# Substitutions in a minibinder against a Luteipulveratus PsbP C-terminal domain-containing protein

Target, the PsbP C-terminal domain-containing protein from Luteipulveratus (possibly one domain of it): MRRTATAGPLIVLAALALSACSDSGPGVVSGPSAPASTSAPAGGATITGTGYSYSGPTGWTDAKDKVTGQSTAKVDTIMTNTSDRDGFADNVNVIRQTGAGRVTLAAVEAASATQLKSAGASNVQVLPRTQVDGTESSHVTADAKTGPTPYLVEQLYILRDGTSYTVTFSFSKTSTQQARNTAISAVTSSWKWS

Starting binder: MKGIDELTEKQLEVFRKGFVFLQFGVPEEKLEEAFKKYLDFEEDDIKKALKVLDENVDEENFDKISKYIFGDLSDEKVDEIYKKAFEVLSKL

This is the structural model for those sequences.
């Protein structure tokens, strides 16, 4: 009997982030989901993952049931913006991977450009680290594509108790920096370890 | 752990890097190629270590294996292992 083909990636831009915009239900939308807020409290639905919970921006909903494919089997949680605008649904997903007790944020940051490029991204930038419910998180941004459609990726890498949590936001190219920051803040400010 | 304790130091180095490759999503069928092309190990050491890796590692014991193979290494040494594996990943 053969076990699964891979143990699963620790740092993943994955087909999941690249495919989310085109596989949404009818009326796929992208772009700013809400007015900008300076330190956005989460205003949307709350989603519970394995060992954590968070709330998305207003208008974002749990999308786990809409995820298909092999790489999506590794997604612990996913939310999409279901507002009906254009052809890209902004989303966030969380990939959880055990066995990461000896990985450091320094190693992740040193490798991020390489890993994101191998997954098809470009223009990778490592930003200052942030805090997520008392746990330090790296922050990396990149330009990505799904087929011919470009989009923006922002990833948080959180290492806690031997487990990695890769939080990947995918945003329309037409989104403003303020809107992206609002969405990220909604998730990070509402994040709670359980 | 069947066979892990029987690995030579060189074979354990292969095992550790192969484990990191699996963590980073390298398909199992590409592991031997990664070592032969980009890392300076003897072919017999590669084959032995990767066989033991395949026999012992799956998603259900990932935490246990990680603790077993890295537990006694300094943080600096573990960091070096991850950084080298990341460098090779960029070439696959």
């Amino acid at each position: 009997m053969r076990r699964t083909a891979t143990a699963g990636p620790l740092i993943v831009l994955a087909a999941l982030a690249l495919s989310a915009c085109s596989d949404s239900g009818p009326g796929v939308v992208s772009g700013p989901s809400a007015p900008a807020s300076t330190s956005a409290p989460a205003g949307g639905a709350t989603i519970t993952g394995t060992g954590y919970s968070y709330s998305g921006p207003t208008g974002w909903t749990d999308a786990k049931d809409k995820v298909t494919g092999q790489s999506t089997a590794k997604v612990d949680t996913i939310m999409t913006n279901t507002s009906d605008r254009d052809g890209f649904a902004d989303n966030v997903n969380v990939i959880r991977q055990t066995g990461a007790g000896r990985v450091t944020l320094a190693a992740v940051e040193a490798a991020s450009a390489t890993q994101l490029k191998s997954a098809g991204a470009s223009n990778v930038q490592v930003l200052p680290r942030t805090q997520v419910d008392g746990t330090e998180s790296s922050h990396v941004t990149a330009d990505a594509k799904t087929g011919p459609t470009p989009y923006l990726v922002e990833q948080l890498y959180i290492l806690r108790d031997g487990t990695s949590y890769t939080v990947t936001f995918s945003f329309s190219k037409t989104s403003t920096q303020q809107a992206r920051n609002t969405a990220i803040s909604a998730v990070t400010s509402s994040w709670k370890w359980s | 752990m069947k066979g892990i304790d029987e690995l030579t130091e060189k074979q354990l180095e292969v095992f550790r890097k192969g484990f990191v490759f699996l963590q980073f999503g390298v398909p199992e069928e590409k592991l031997e190629e990664a070592f032969k092309k980009y890392l300076d190990f003897e072919e017999d050491d590669i084959k032995k270590a990767l066989k033991v890796l395949d026999e012992n590692v799956d998603e259900e014991n990932f935490d246990k294996i990680s603790k077993y193979i890295f537990g006694d290494l300094s943080d600096e040494k573990v960091d070096e292992i991850y950084k080298k594996a990341f460098e090779v990943l960029s070439k696959l």

All structures and substitution effects below were computed, not measured.

## p.Asp63Glu, p.Lys84Leu and p.Ser90Lys

These substitutions in the binder's fifth and sixth helices were predicted to impair binding. They lengthened an acid and moved a positive charge, but neither the candidate nor the starting design had a reliable placement on the target, so contacts offered no explanation.

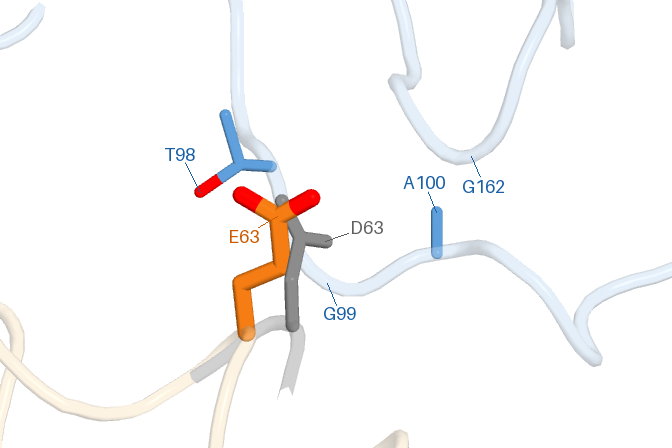
Binder p.Asp63Glu with target Thr98, Gly99 and Ala100; close-ups show the old side chain in gray, the new in orange and target residues in blue. These views use one predicted model apiece and draw its polar contacts as dashes; the text counts only contacts that most of the models share.

## p.Gln23Asn and p.Asp54Asn

Predicted affinity was lower with this pair. It shortened an amide in binder helix 2 and neutralized an acid in helix 4, and the docking remained uncertain.

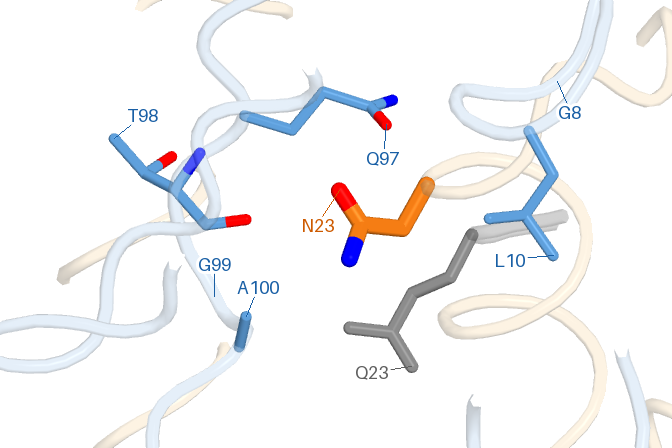
Binder p.Gln23Asn with target Leu10, Gln97 and Gly99.

## p.Asp54Asn and p.Val78Phe

This combination was also predicted to impair binding. The neutral amide now came with a bulky ring in binder helix 6, but there was no dependable interface against which to judge either.

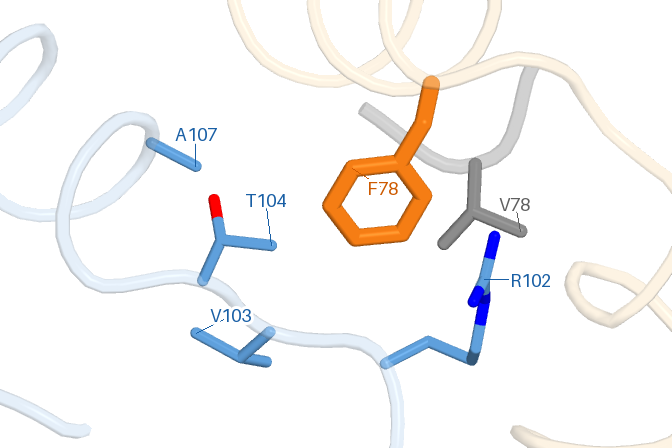
Binder p.Val78Phe with target Arg102, Val103 and Ala107.

## p.Phe24Asn and p.Val78Ile

The candidate's predicted affinity fell below the incumbent's. Binder helix 2 traded an aromatic ring for a small polar group, while position 78 gained one carbon. Losing hydrophobic surface might have hurt, though the pose was too uncertain to tell.

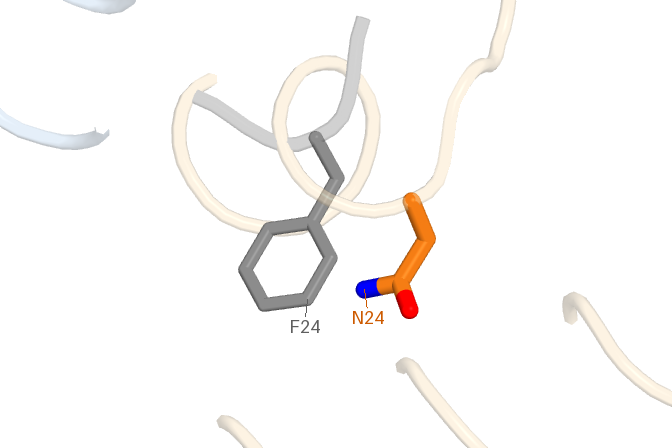
Binder p.Phe24Asn, with the old binder laid onto the new pose and no target residue close enough to draw.

## p.Val78Ile and p.Lys83Arg

Together these left predicted binding about the same. Both were conservative changes in binder helix 6, preserving a branched hydrophobe and a positive charge. No clear pose emerged, and the starting design stayed the incumbent.

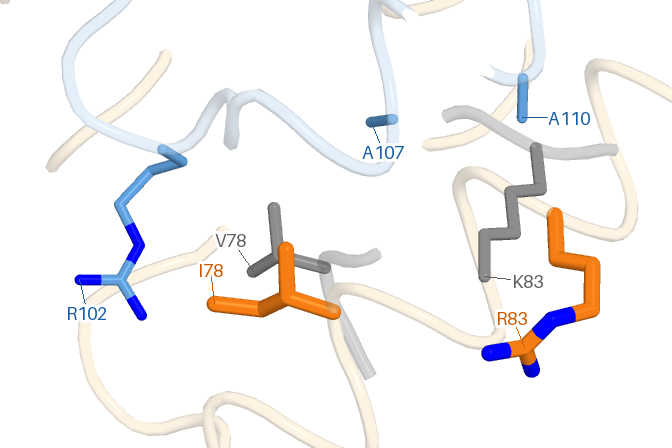
Binder p.Val78Ile and p.Lys83Arg with target Arg102, Ala107 and Ala110.

## p.Asp54Asn, p.Asp63Glu and p.Lys83Gly

Binding was predicted to suffer from this trio. Glycine tends to destabilize helices and could have loosened binder helix 6, but the placement was still unresolved, and both other substitutions had already appeared in weaker predictions.

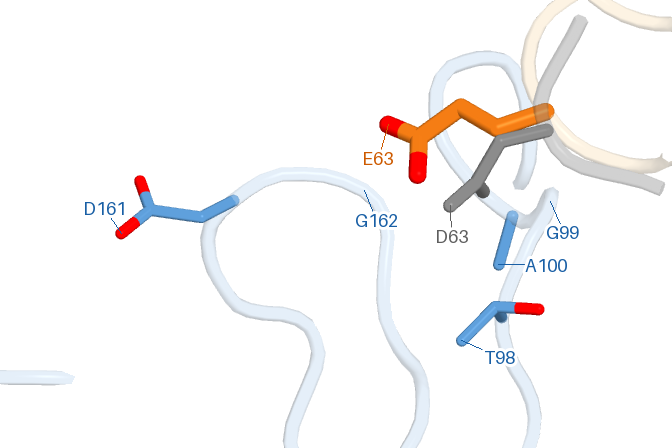
Binder p.Asp63Glu with target Gly99, Asp161 and Gly162.

## p.Glu59Asp and p.Phe62His

Lower predicted affinity followed these substitutions. One shortened an acid in a binder loop, and the other put a more polar ring in helix 5. There were no trustworthy contacts to compare.

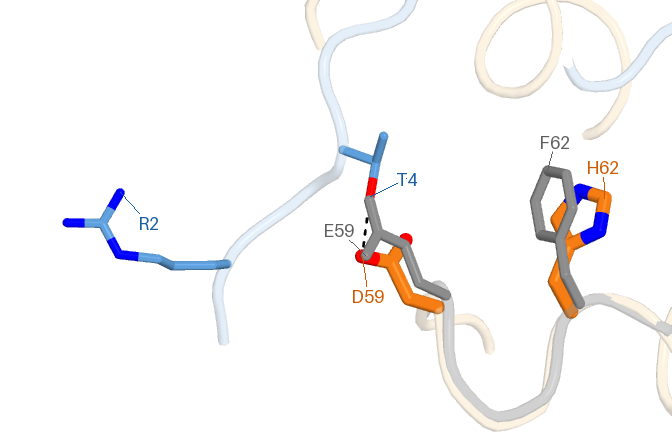
Binder p.Phe62His and p.Glu59Asp with target Arg2 and Thr4, the old binder laid onto the new pose.

## p.Asp58His

This single substitution was predicted to improve binding, and the candidate became the incumbent. The binder now had a defined pose, with its helix 5 against target Gly99 and helix 6 against target Arg102. His58 itself, in a binder loop, made no consistent contact. Its effect was presumably indirect, perhaps through removal of a negative charge or a change in the loop's preferred shape.

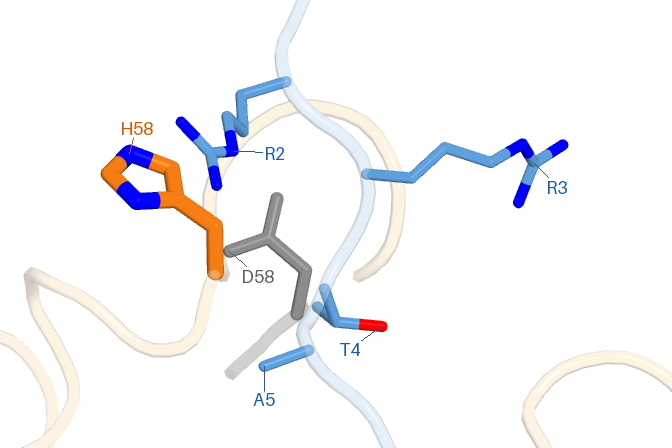
Binder p.Asp58His with target Arg2, Arg3, Thr4 and Ala5.

## p.Glu55Ile, p.Asp63Ser and p.Ser66Asn

Predicted affinity dropped sharply, and the defined pose was lost. In the incumbent's helix 5, Asp63 had hydrogen-bonded to the backbone of target Gly99, and Ser66 had rested against the same residue. Binder Glu55, in helix 4, had no regular partner. Glycine leaves its backbone accessible, so a shorter group at 63 and a larger one at 66 may have spoiled a close fit.

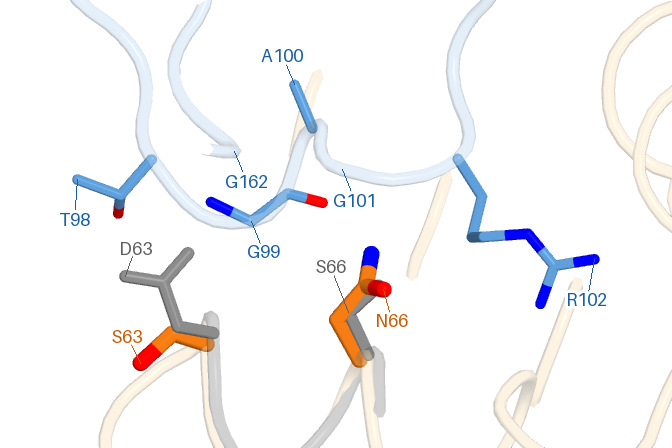
Binder p.Ser66Asn and p.Asp63Ser with target Gly99, Ala100 and Arg102, the candidate laid onto the incumbent's pose.

## p.Asp54Tyr, p.His58Asp and p.Val78Glu

These changes were predicted to impair binding, and the placement became uncertain. Binder Asp54 had only grazed target Arg2, whereas binder Val78 had packed against target Arg102. Glutamate might seem a natural partner for arginine, but valine probably supplied useful nonpolar contact. Undoing the helpful substitution at 58 could equally explain the result.

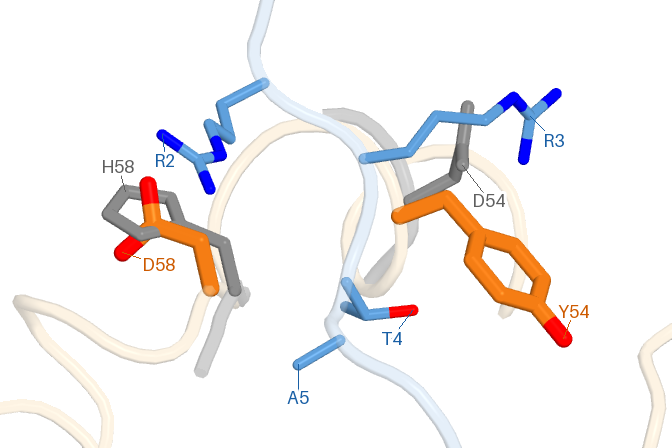
Binder p.Asp54Tyr and p.His58Asp with target Arg2, Arg3 and Thr4, the candidate laid onto the incumbent's pose.

## p.Pro27Asp, p.His58Lys and p.Glu60Lys

Predicted affinity was essentially unchanged by these binder loop substitutions, so the incumbent stayed. Asp27 brushed target Ala5 and Thr6, where proline had made no lasting contact. Positions 58 and 60 remained without steady partners. Tolerance of lysine at 58 suggested that losing aspartate had mattered more than gaining histidine.

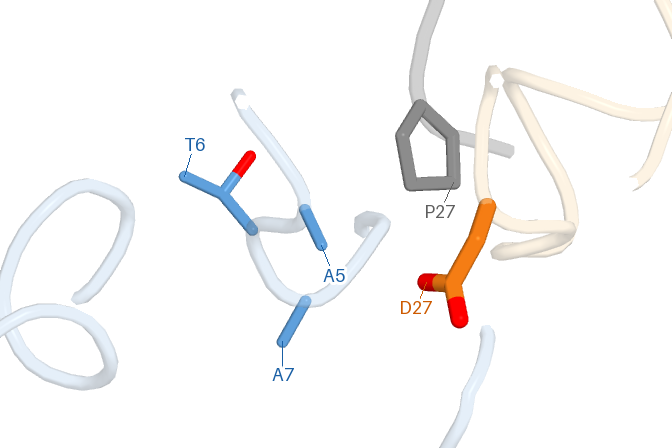
Binder p.Pro27Asp with target Ala5, Thr6 and Ala7.

## p.Leu22Ala, p.Val78Gln and p.Asp79Glu

This candidate was predicted to bind far more weakly, and it had no reliable pose. In the incumbent's helix 6, Val78 had lain against target Arg102 and Asp79 had hydrogen-bonded to target Thr104. Longer, polar replacements may have disturbed both. Binder Leu22 had no steady target contact, although trimming it could have affected how helix 2 packed.

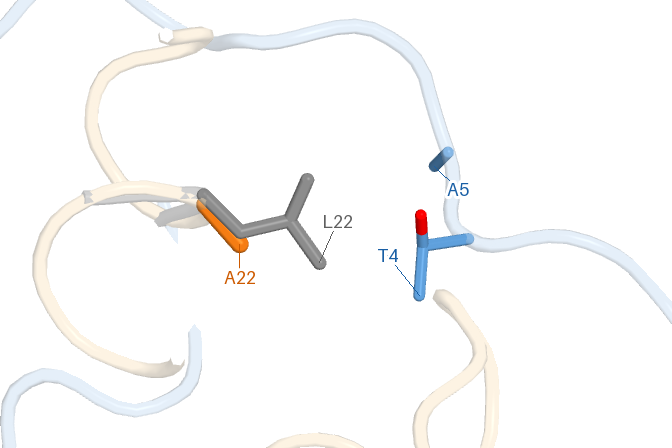
Binder p.Leu22Ala with target Thr4 and Ala5, the candidate laid onto the incumbent's pose.

## p.Phe19Val, p.Glu28Asp and p.Ser66Ala

A large loss of predicted affinity came with this set, and the docking again became uncertain. Binder Phe19, in helix 2, had skimmed target Gly99, while Glu28, in helix 3, had no consistent partner. Alanine at 66 removed a hydroxyl beside that same glycine. Stripping both ring and hydroxyl from this area was a plausible cause, but neither was tested alone.

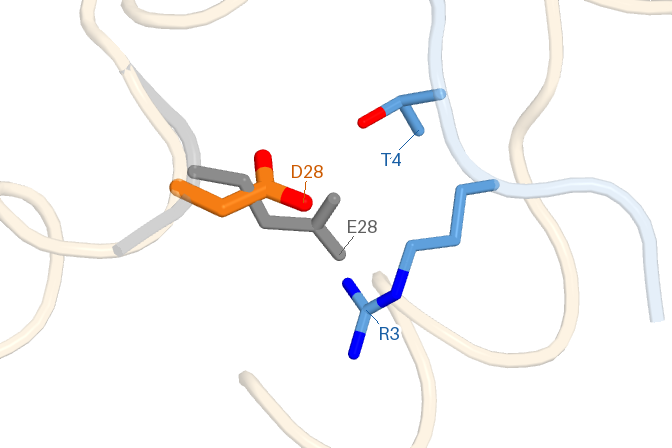
Binder p.Glu28Asp with target Arg3 and Thr4, the candidate laid onto the incumbent's pose.

## p.Phe19Tyr, p.Ser66Thr and p.Leu89Ile

Predicted affinity rose, and all three substitutions were carried forward. Binder Thr66 kept serine's packing on target Gly99, added a hydrogen bond to its backbone and also reached target Arg102. Threonine's hydroxyl and methyl seemed well suited to those two jobs. Binder Tyr19 and Ile89, like their predecessors, made only glancing contact with target Gly99 and Gln115, respectively. The contacts pointed to position 66, without isolating it.

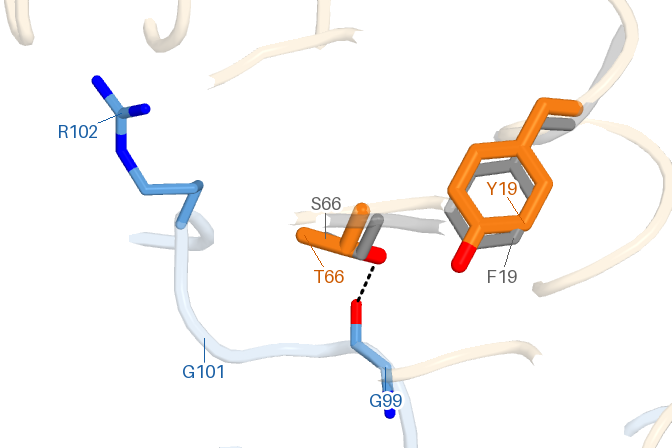
Binder p.Ser66Thr and p.Phe19Tyr with target Gly99, Gly101 and Arg102.

## p.Lys17Leu and p.Phe86Leu

The pair was predicted to improve binding and gave a new incumbent. Position 17, in binder helix 2, had no steady target contact before or after. In helix 6, Leu86 packed on target Ala107 and Ala111, as phenylalanine had. However, the pose shifted: binder Phe24 gained contact with both alanines, and binder Leu22 with target Ala7. The smaller leucine may have let Phe24 share this nonpolar helix face, though an indirect contribution from Leu17 remained possible.

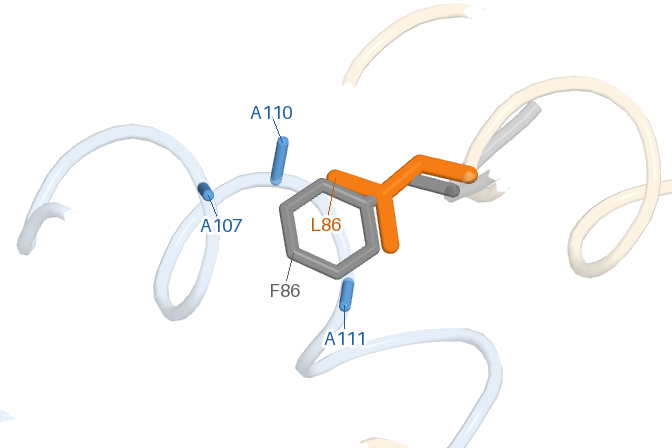
Binder p.Phe86Leu with target Ala107, Ala110 and Ala111, the old binder laid onto the new pose.

## p.Gly3Glu, p.Phe62Leu and p.Gly71Glu

With these substitutions predicted affinity was higher, and they were kept. Binder Leu62, in helix 5, retained phenylalanine's packing on target Ala7 and Thr98 but left target Gln97, which gained a hydrogen bond from binder Glu59. Removing the ring may have made room for that bond.

Neither new glutamate held onto the target. Glu3 may have steadied binder helix 1, while loop position 71 lost its faint contact with target Arg102. Binder Leu22 and Phe24 also lost contact with target Ala7 and Val103, respectively, and binder Leu73 lost its backbone hydrogen bond to target Arg102. The contacts therefore explained the gain only partly.

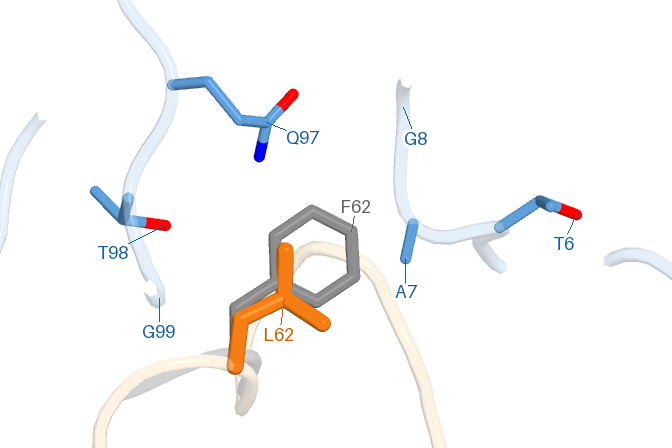
Binder p.Phe62Leu with target Ala7, Gln97 and Thr98.

## The overall best design

This last candidate had a confidently modelled interface and far higher predicted affinity than the start. It carried p.Gly3Glu, p.Lys17Leu, p.Phe19Tyr, p.Asp58His, p.Phe62Leu, p.Ser66Thr, p.Gly71Glu, p.Phe86Leu and p.Leu89Ile.

Final binder: MKEIDELTEKQLEVFRLGYVFLQFGVPEEKLEEAFKKYLDFEEDDIKKALKVLDENVHEENLDKITKYIFEDLSDEKVDEIYKKALEVISKL

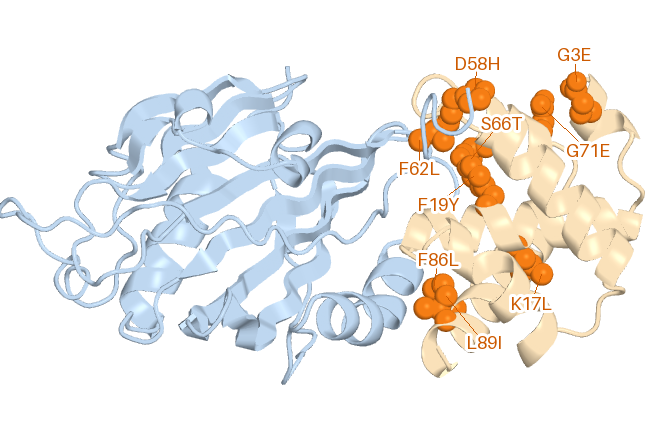
The final complex, with the target in pale blue, the binder in pale orange and side chains that differ from the start as orange spheres.

## What the predictions favored against this target

At the target's Gly99 loop, the predictions favored polar groups able to reach its backbone, supplied by binder Gln23, Asp63 and Thr66. Target Arg102 suited both packing and charge pairing: binder Thr66, Phe70, Val78 and Tyr82 lay against it, while Asp75 formed a salt bridge.

The target helix suited hydrophobic side chains. Binder Phe24 covered target Ala107, Val108, Ala111 and Gln115, binder Leu86 shared the alanines, and binder Ile89 met target Thr114. Elsewhere, binder Gln23 and Phe24 packed on target Leu10, and binder Leu62 on target Ala7 and Thr98. Binder Glu59 supplied an acid for target Lys74 and Gln97.

The predictions argued against aspartate at binder position 58, the only substitution site tested alone. More tentatively, since these changes came in groups, they disfavored long polar residues at 78, alanine or asparagine at 66, and replacing Gln23, Phe24 or Asp63. At 62 and 86, leucine accompanied better predicted binding than the bulkier phenylalanine.